A tryptophan sits among the strands of this binding site, offering a broad aromatic face in a neighbourhood of charged and polar side chains. It belongs to putative disease resistance RPP13-like protein 1 from Prunus yedoensis var. nudiflora, and the sequence here may be just one domain of that protein.

The target: MNLKICRPLLEWGLHRLTSLRVLCISGEDPDLVSFPPEKEMLLPESLVQLDIIGFPNLKYLGFQFLTSLESLKIWSCPKLTSIPEEGLSLSLTQLSIRECPVLEERCKPGKGQYWPSISHIPYIWIGGRKITTP

The starting design, a 65-residue minibinder: SRERREKIIDELYEIIEILHKAIYKLSKYSDDERARRTKDAADDLLIAVSEANMDVIREERAENQ

This is the structural model for those sequences.
């Protein structure tokens, strides 16, 4: 299931969509600063993939640990500074960060503050470049 | 083989990036019905390609144990 997410739907509670496997949010909402927009909001535990596309003022990702999440892909969120490190520990097999210059710097291998939290992920693309790990 | 699966993973990722860019461009024209229909098709293709990509990754990890 792929949903176009508007602010009323986000506030209604995405966790109630218990069969949702894939969530792709897009639309250049200039008012979205945090996702989820409220810290109490939960994403559905069934979620396997999350794609976040094109939010010019998004600064924070704060979703909870998602036991089924295998893929996180973030495209063109230029002000995004954070990832939910607790949600990324052992569940992810793919991480892609493109056109997100602040987050790309923070995820750089070896030096980025988030590298220790993401270095276990088998498939990592930062800035369109595949990061090889032995 | 592992080499073939890794190549497929890389090619599916490249397609996903093209779809991300297309979805981004189309999202700017939400008042145009043709752009909305095209974005809906791109969203559907993104899901299909992403499922295929996850399947190949799961297969590779299972065989690499």
């Amino acid at each position: 299931m792929n949903l176009k997410i508007c602010r009323p739907l986000l506030e209604w509670g995405l966790h109630r969509l218990t069969s949702l496997r894939v969530l792709c949010i897009s639309g250049e909402d200039p008012d979205l600063v945090s996702f989820p927009p409220e810290k109490e909001m939960l994403l559905p535990e069934s979620l396997v993939q999350l794609d976040i596309i094109g939010f010019p003022n998004l600064k924070y990702l704060g979703f909870q640990f998602l036991t089924s999440l295998e893929s996180l892909k973030i495209w063109s969120c230029p002000k995004l500074t954070s990832i939910p490190e607790e949600g990324l520990s052992l569940s992810l097999t793919q991480l892609s960060i493109r056109e997100c210059p602040v987050l790309e710097e923070r995820c750089k291998p070896g030096k980025g503050q988030y590298w220790p939290s993401i270095s276990h992920i088998p498939y990592i693309w930062i800035g369109g470049r595949k990061i090889t790990t032995p | 083989s592992r080499e073939r699966r890794e190549k497929i993973i890389d090619e599916l990722y490249e397609i996903i990036e093209i779809l991300h860019k297309a979805i981004y461009k189309l999202s700017k024209y939400s008042d145009d019905e043709r752009a909305r229909r095209t974005k809906d098709a791109a969203d559907d293709l993104l899901i299909a390609v992403s499922e295929a990509n996850m399947d190949v990754i799961r297969e590779e990890r299972a065989e690499n144990q």

The binder's first helix runs past that tryptophan, Trp75, and the target's Tyr123 and Trp125. Its second reaches from the target's Lys4 to Pro122. All structures and binding outcomes here are computed predictions, not lab measurements. Each step changes residues of the running best binder, and the partners they touch are always the target's.

The first step pairs L46R with E51D. The binder's Leu46 rests against the target's Cys24, while Glu51 grazes Arg21 and Val22. The pair leaves the design a much weaker predicted binder. Both new residues form salt bridges, Arg46 with the target's Asp51 and the binder's Asp51 with Arg21. However, the binder's His20 loses its own hydrogen bond to the target's Asp51, so the arginine may be displacing a more useful partner.

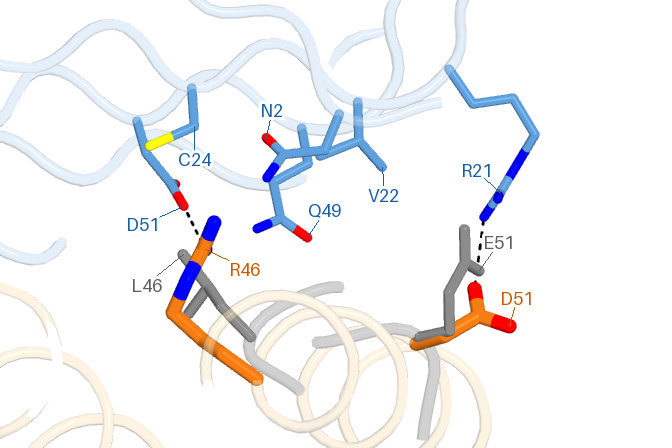
L46R and E51D near the target's Arg21, Cys24 and Asp51, with old side chains in gray, new ones in orange and target residues in blue. Here and below, any dashes link polar atoms that lie close in one sampled model; only those that persist from model to model count as bonds in the text.

Next come I9L, Y24N, K28Y and E60N. Ile9 lies against the target's Tyr123 and Trp125, and Tyr24 against Gly54 and Trp75; Lys28 has no regular partner, and Glu60 skims Tyr123. The changes hurt predicted binding. Asn24 and Asn60 hydrogen-bond to Ser76 and Tyr123, but position 24 lets go of Gly54 and Leu9 misses Trp125. The new bonds probably cannot repay the lost packing.

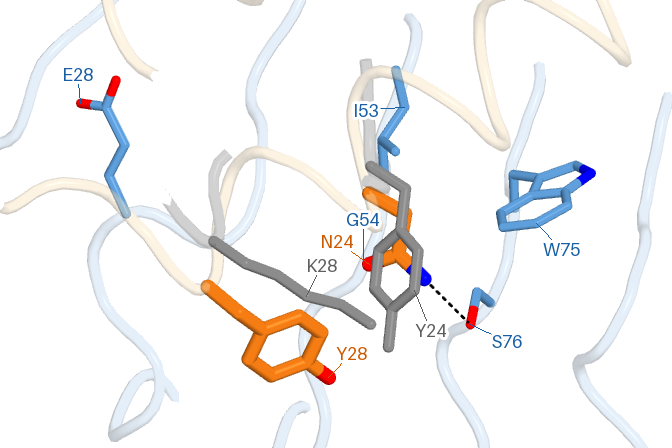
Y24N and K28Y with the target's Gly54, Trp75 and Ser76.

S50D and R61E replace a serine that hydrogen-bonds to the target's Gln49 and an arginine lying across Thr93 and Pro122. The computed outcome for binding is a steep decline. The variant cannot be placed reliably, so there are no new contacts to read. One possibility is that acidic groups pay too much to shed water against these uncharged partners.

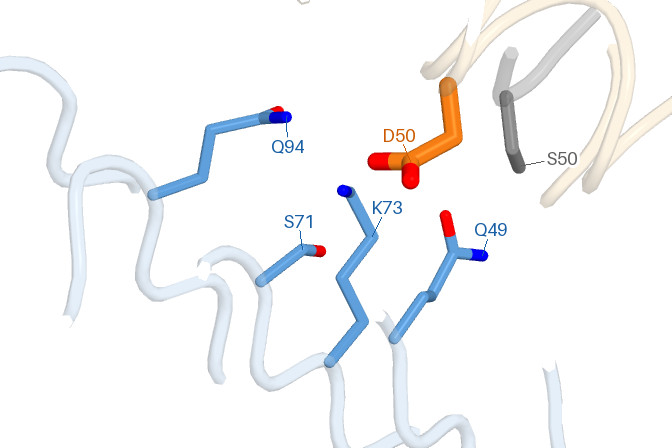
S50D, overlaid on the earlier design's pose, near the target's Gln49, Lys73 and Gln94.

D43V and R61L swap out Asp43, which only brushes the target's Lys4 and Cys24, and the arginine over Thr93 and Pro122. If they go ahead, the running best is predicted to be outperformed. Val43 settles against Lys4 and Cys24, and Leu61 keeps both of the arginine's contacts. Nonpolar side chains seem to suit these spots, though neither change can claim the credit alone. Both are carried forward.

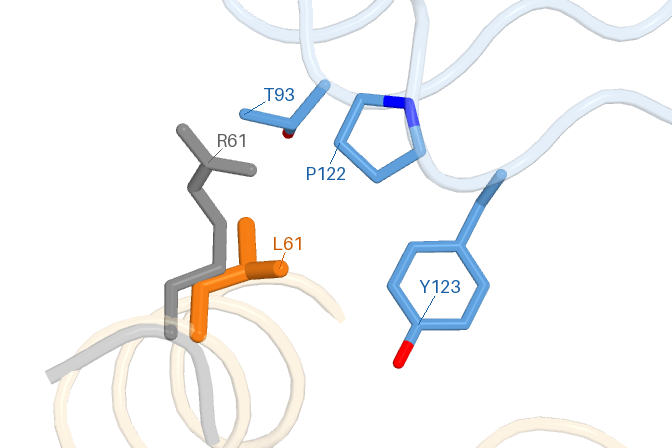
R61L beside the target's Thr93, Pro122 and Tyr123.

The following step combines E17D, V43F, E60N and L61N. Glu17 leans on the target's Arg98 and forms a salt bridge with it, Glu60 skims Tyr123, and Val43 and Leu61 sit as just described. In this binder, the set sharply reduces predicted binding. Asp17 keeps the bridge, Phe43 keeps the valine's partners and Asn60 bonds to Tyr123, but Asn61 hardly reaches Thr93 and Pro122. Weaker packing there is a plausible cause, as is the binder's Tyr24 slipping off Trp75.

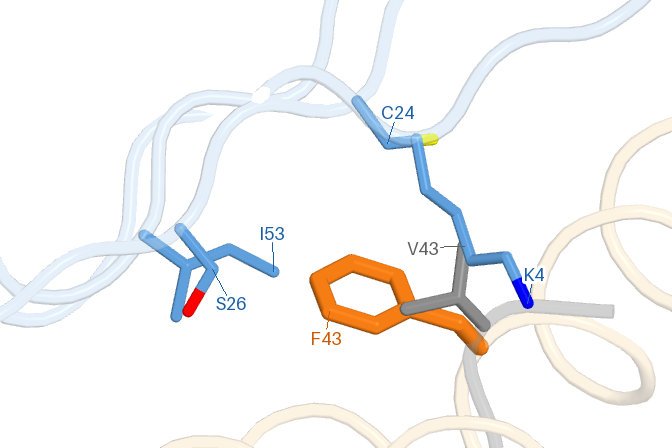
V43F among the target's Lys4, Cys24, Ser26 and Ile53.

E17D and V43F return at the same contacts, now with K21R and K39L. Lys21 rests on the target's Trp75, and Lys39 hydrogen-bonds to Ser26. These changes leave an about equally good predicted binder, and the running best stays. Asp17 adds a hydrogen bond to Trp75. The binder's Arg21 bridges to Glu99 but sits near the positive Arg98, and Leu39 finds no lasting partner. Gains and losses may cancel, and the result points suspicion for the previous decline toward E60N or L61N.

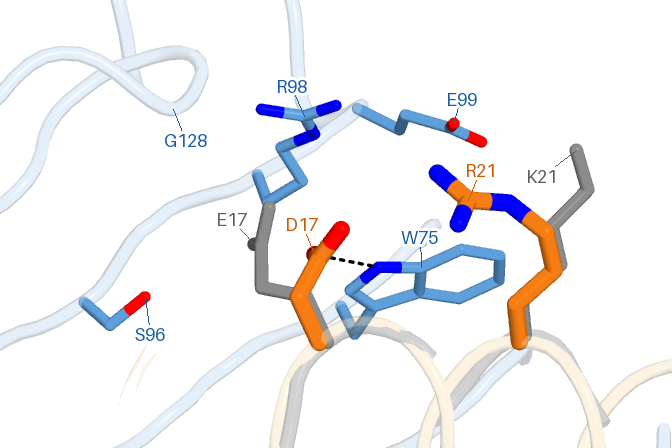
E17D and K21R with the target's Trp75, Arg98 and Glu99.

V43E, D44W, N53Q and R58K all fall on the second helix. Val43 touches the target's Lys4 and Cys24, Asp44 pairs with Lys4, Asn53 bonds to Gln94, and Arg58 pairs with Glu70 near the target's Arg21. The changes hurt modelled binding. Lys58 preserves its salt bridge, but Glu43, Trp44 and Gln53 make only glancing contact. Giving up three interactions together probably explains the drop.

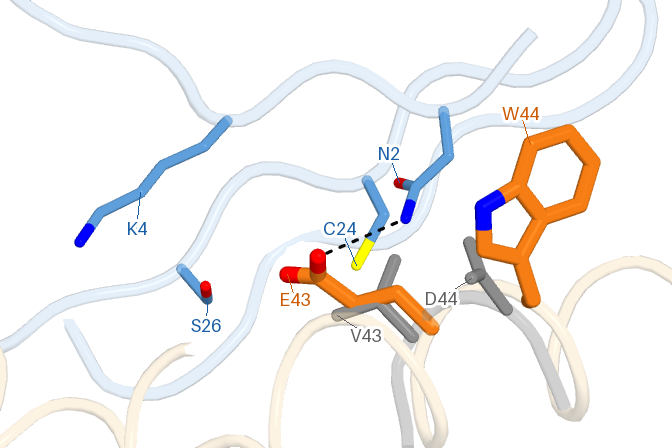
V43E and D44W near the target's Asn2, Lys4, Cys24 and Ser26.

H20L and L46M alter the middle of the interface. His20 hydrogen-bonds to the target's Asp51 while nestling among Ile53, Lys73 and Trp75; Leu46 now only grazes Cys24, Asp51 and Ile53. The predicted result is a large fall in binding. Met46 makes closer contact with Cys24 and Asp51, but Leu20 retains only Ile53 and Trp75. Histidine can pack and hydrogen-bond at once, which likely suits this partly charged patch better than a plain hydrocarbon.

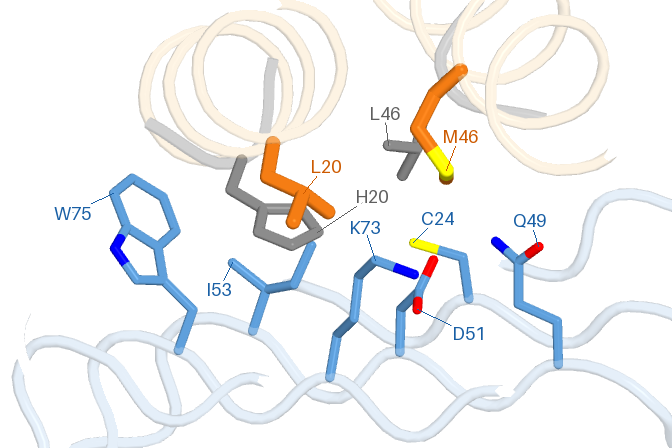
H20L and L46M with the target's Asp51, Ile53, Lys73 and Trp75.

Now take Y13A, Y24R, D44F and R58K. Tyr13 bonds to the target's Ser96 and lies against Trp125, Tyr24 covers Gly54 and Trp75, and Asp44 and Arg58 pair with Lys4 and Glu70. If these go ahead, the running best is expected to remain the better binder by far. No trustworthy pose emerges. Removing two rings that each meet a target tryptophan is a reasonable suspect, though there are no contacts to confirm it.

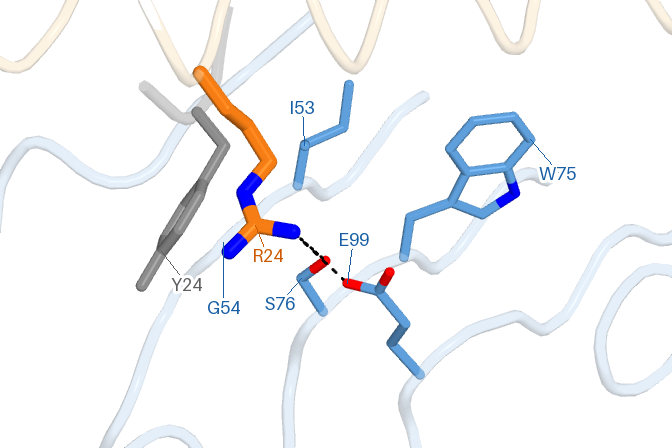
Y24R near the target's Gly54, Trp75 and Ser76.

E6M, E17D, E51A and R58E touch four charged positions. Glu6 engages the target's Tyr123 and Lys130, Glu17 pairs with Arg98, Glu51 bonds to Asn2, and Arg58 pairs with Glu70. Together they greatly reduce computed binding. Asp17 holds its bridge, but Met6 keeps only the packing against Tyr123, and Ala51 loses the hydrogen bond. Glu58 now faces Glu70 with the same charge, and turning attraction into repulsion is likely part of the cost.

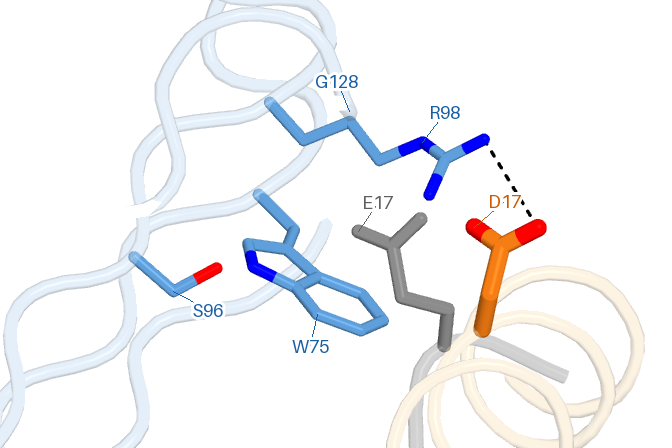
E17D beside the target's Trp75, Ser96 and Arg98.

Another step brings D40S, L46I, I47A and R58K. Asp40 holds the target's Lys4 through a salt bridge, packing and a backbone hydrogen bond. Leu46 lightly meets Cys24, Asp51 and Ile53, Ile47 rests on Asn2, and Arg58 pairs with Glu70. The set leaves a far weaker predicted binder. Ser40 disengages, Ile46 makes little contact, Ala47 meets Val22 instead, and Lys58 keeps the bridge. The smaller side chains at 40 and 47 may loosen the hold on the target's N-terminal end.

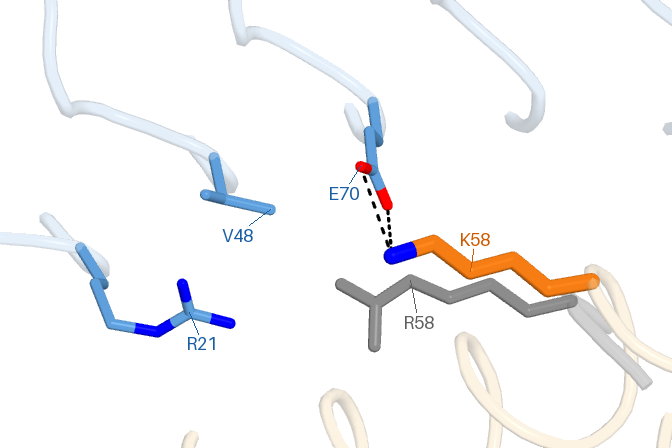
R58K with the target's Arg21, Val48 and Glu70.

Y13R, D40N, I57E and R58E follow. Tyr13 meets the target's Ser96 and Trp125, Asp40 holds Lys4, Ile57 lies against Gln94 and Tyr123, and Arg58 pairs with Glu70. The changes badly hurt predicted binding, and the variant's placement is uncertain. Putting charges at two packing positions and an acid near Glu70 could each contribute.

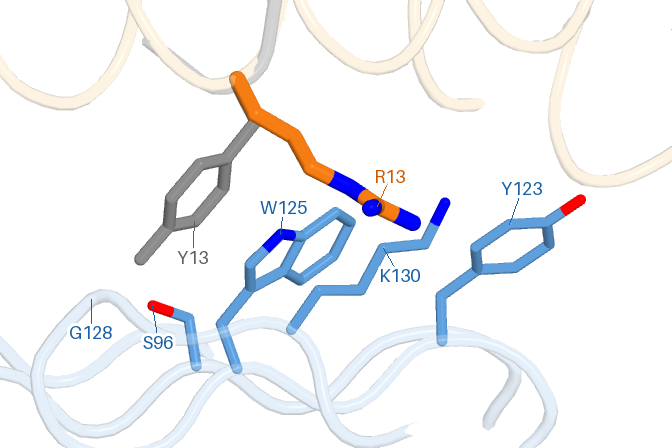
Y13R, overlaid on the earlier design's pose, near the target's Ser96, Tyr123 and Trp125.

K21R, S27D, S50G and M54L span both helices. Lys21 rests on the target's Trp75 and Ser27 on Gly27, while Ser50 bonds to Gln49 and Met54 covers Val48 and Gln49. The modelled outcome for binding is an improvement. Asp27 hydrogen-bonds to Ser26 and the backbone of Gly27, Leu54 lies against Gln49 and Glu70, and the binder's Arg21 stays on Trp75. Gly50 gives up the serine's bond. Anchoring the target's loop may outweigh that loss, although the changes are not tested separately. All four join the running best.

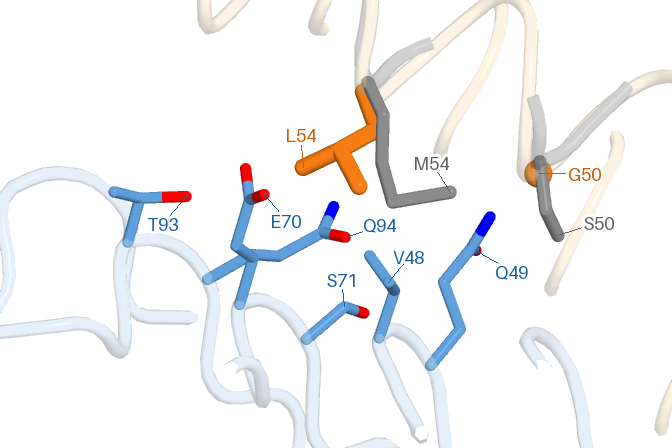
M54L and S50G with the target's Val48, Gln49 and Glu70.

R5L and N53R change an arginine with no lasting target contact and the asparagine bonded to the target's Gln94. If they go ahead, the running best is predicted to be roughly matched, so it stays in place. Arg53 keeps the bond and also leans on Gln94. Elsewhere, the binder's Glu60 gains a bond to Tyr123 while its Glu6 loses both Tyr123 and Lys130, which may amount to an even trade.

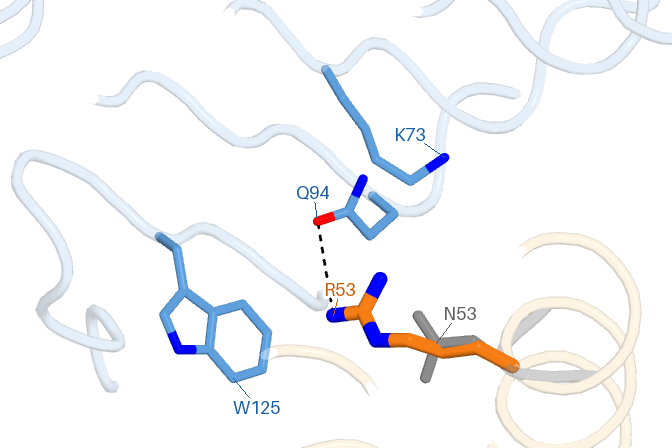
N53R among the target's Lys73, Gln94 and Trp125.

Y24W and R58Q replace the tyrosine now spread over the target's Gly54, Trp75 and Ser76, and the arginine paired with Glu70. In this binder, they strongly reduce predicted binding. Trp24 bonds to Glu28 but retains only Trp75 of its former partners, Gln58 offers Glu70 a neutral hydrogen bond, and the binder's Asn53 loses its bond to Gln94. A poorer ring fit and the missing salt bridge are both plausible causes.

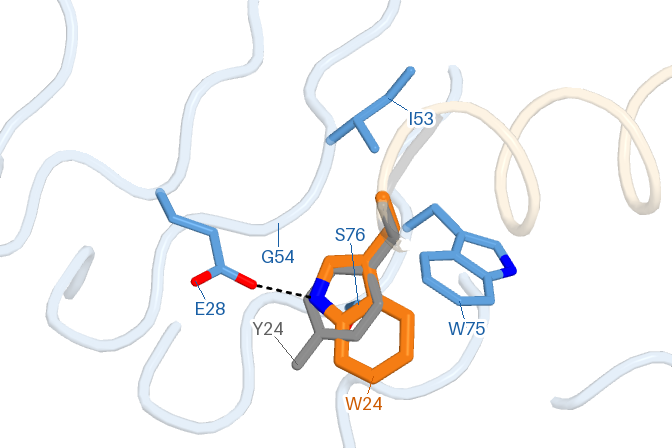
Y24W near the target's Glu28, Gly54, Trp75 and Ser76.

With E6L and L46F, the outgoing residues are Glu6, which engages the target's Tyr123 and Lys130, and Leu46, in light contact with Cys24, Asp51 and Ile53. The pair leaves a much weaker binder in the prediction, with no dependable pose. Phenylalanine may crowd the centre of the interface, since the R5L and N53R variant sheds Glu6's contacts without a net cost.

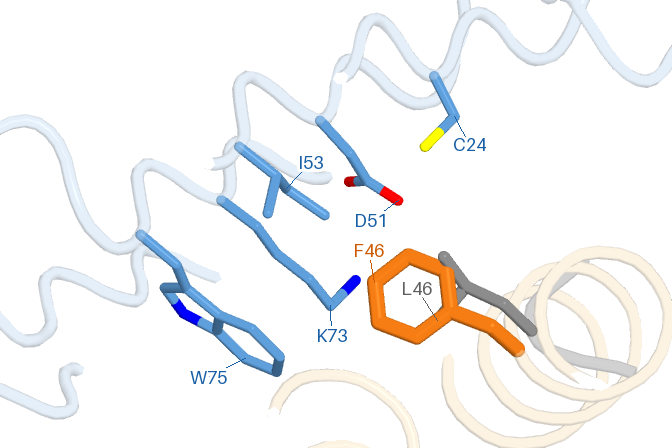
L46F with the target's Cys24, Asp51 and Ile53.

Then come I23L, K39P, D40E and R58M. Ile23 sits against the target's Ile53, Lys39 bonds to Ser26, Asp40 now just brushes Lys4, and Arg58 pairs with Glu70. The changes severely hurt computed binding, and the complex is too uncertain for contacts to explain why. On general grounds, proline could disrupt the second helix, and methionine cannot form a salt bridge.

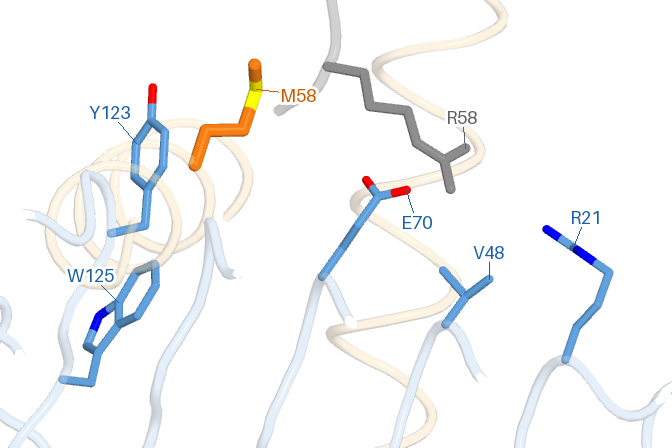
R58M, overlaid on the earlier design's pose, near the target's Arg21, Val48 and Glu70.

I16V, Y24H, L54A and R58L shrink four side chains. Ile16 touches the target's Lys73, Tyr24 covers the Trp75 patch, Leu54 meets Gln49 and Glu70, and Arg58 pairs with Glu70. The predicted outcome is a large decline in binding. The binder adopts a different pose, with Val16 on Val22, His24 at Glu70, and Ala54 and Leu58 over by Ile53. The original side chains may together help set its orientation.

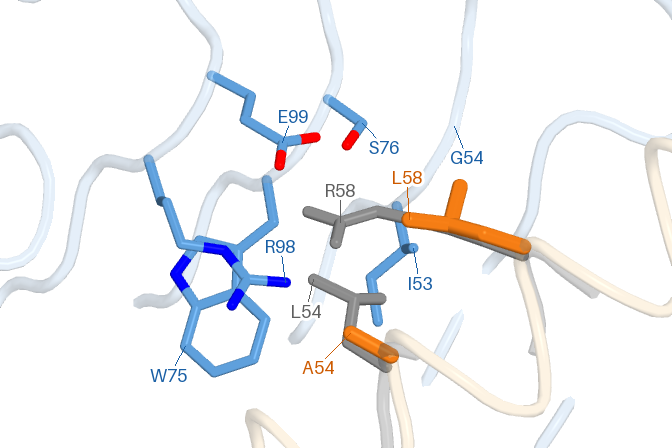
R58L and L54A, with the old binder overlaid on the new pose, near the target's Ile53, Trp75 and Ser76.

I9L, I16L, I23V and L61F trade one nonpolar side chain for another. Ile9 touches the target's Tyr123 and Trp125, Ile16 meets Lys73, Ile23 meets Ile53, and Leu61 spans Thr93, Pro122 and Tyr123. If these go ahead, the running best is predicted to be much the better binder. Leu16 adds contact with Trp75, but Leu9 loses Trp125, Val23 scarcely reaches Ile53, and Phe61 loses Tyr123. The binder's Tyr13 also leaves Ser96. Shape appears to matter even when the chemistry is preserved.

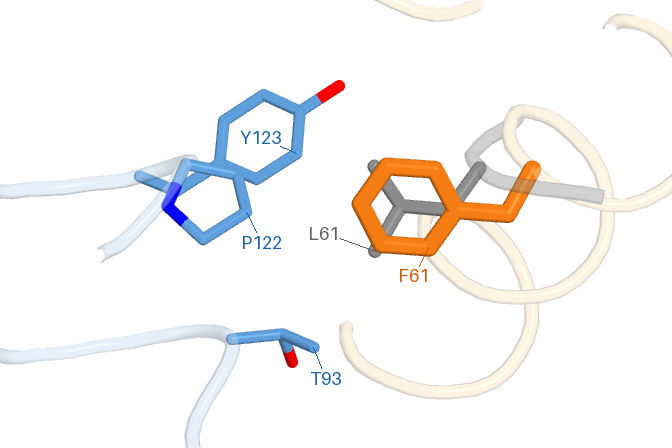
L61F beside the target's Thr93, Pro122 and Tyr123.

The overall best design carries K21R, S27D, D43V, S50G, M54L and R61L. It is predicted to bind far better than the start, and its interface is modelled with confidence.

Its sequence: SRERREKIIDELYEIIEILHRAIYKLDKYSDDERARRTKDAAVDLLIAVGEANLDVIREELAENQ

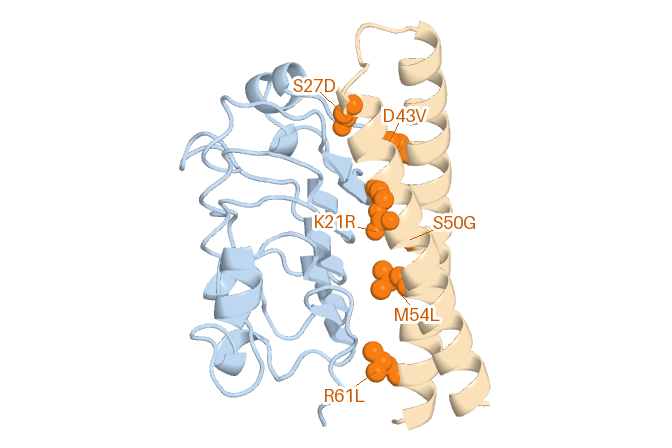
The whole final complex, with the target in pale blue, the binder in pale orange and side chains that differ from the start as orange spheres.

So what does this target want? Because changes always arrive in groups, the lessons for single positions are inferences. On the binder's first helix, the predictions favor a tyrosine against each of the site's tryptophans, Tyr13 on Trp125 and Tyr24 on Trp75, with His20 between them bonding to the target's Asp51. They favor isoleucines at 9, 16 and 23 for packing, an acid at 17 facing Arg98, and an aspartate at 27 to bond with the loop at Ser26 and Gly27.

On the second helix, they favor nonpolar side chains at 43, 47 and 57, leucines at 46, 54 and 61, and a small, uncharged residue at 50. Position 53 does best when it can hydrogen-bond to the target's Gln94, alongside an acid near the target's Lys4 and an arginine at 58 facing Glu70. They argue against acids at the packing positions or opposite Glu70, proline within the helix, and giving up close packing for an extra hydrogen bond. Light contact is no licence to substitute, either: the binder's Leu46 hardly meets the target, yet every variant that replaces it is predicted to bind far more weakly.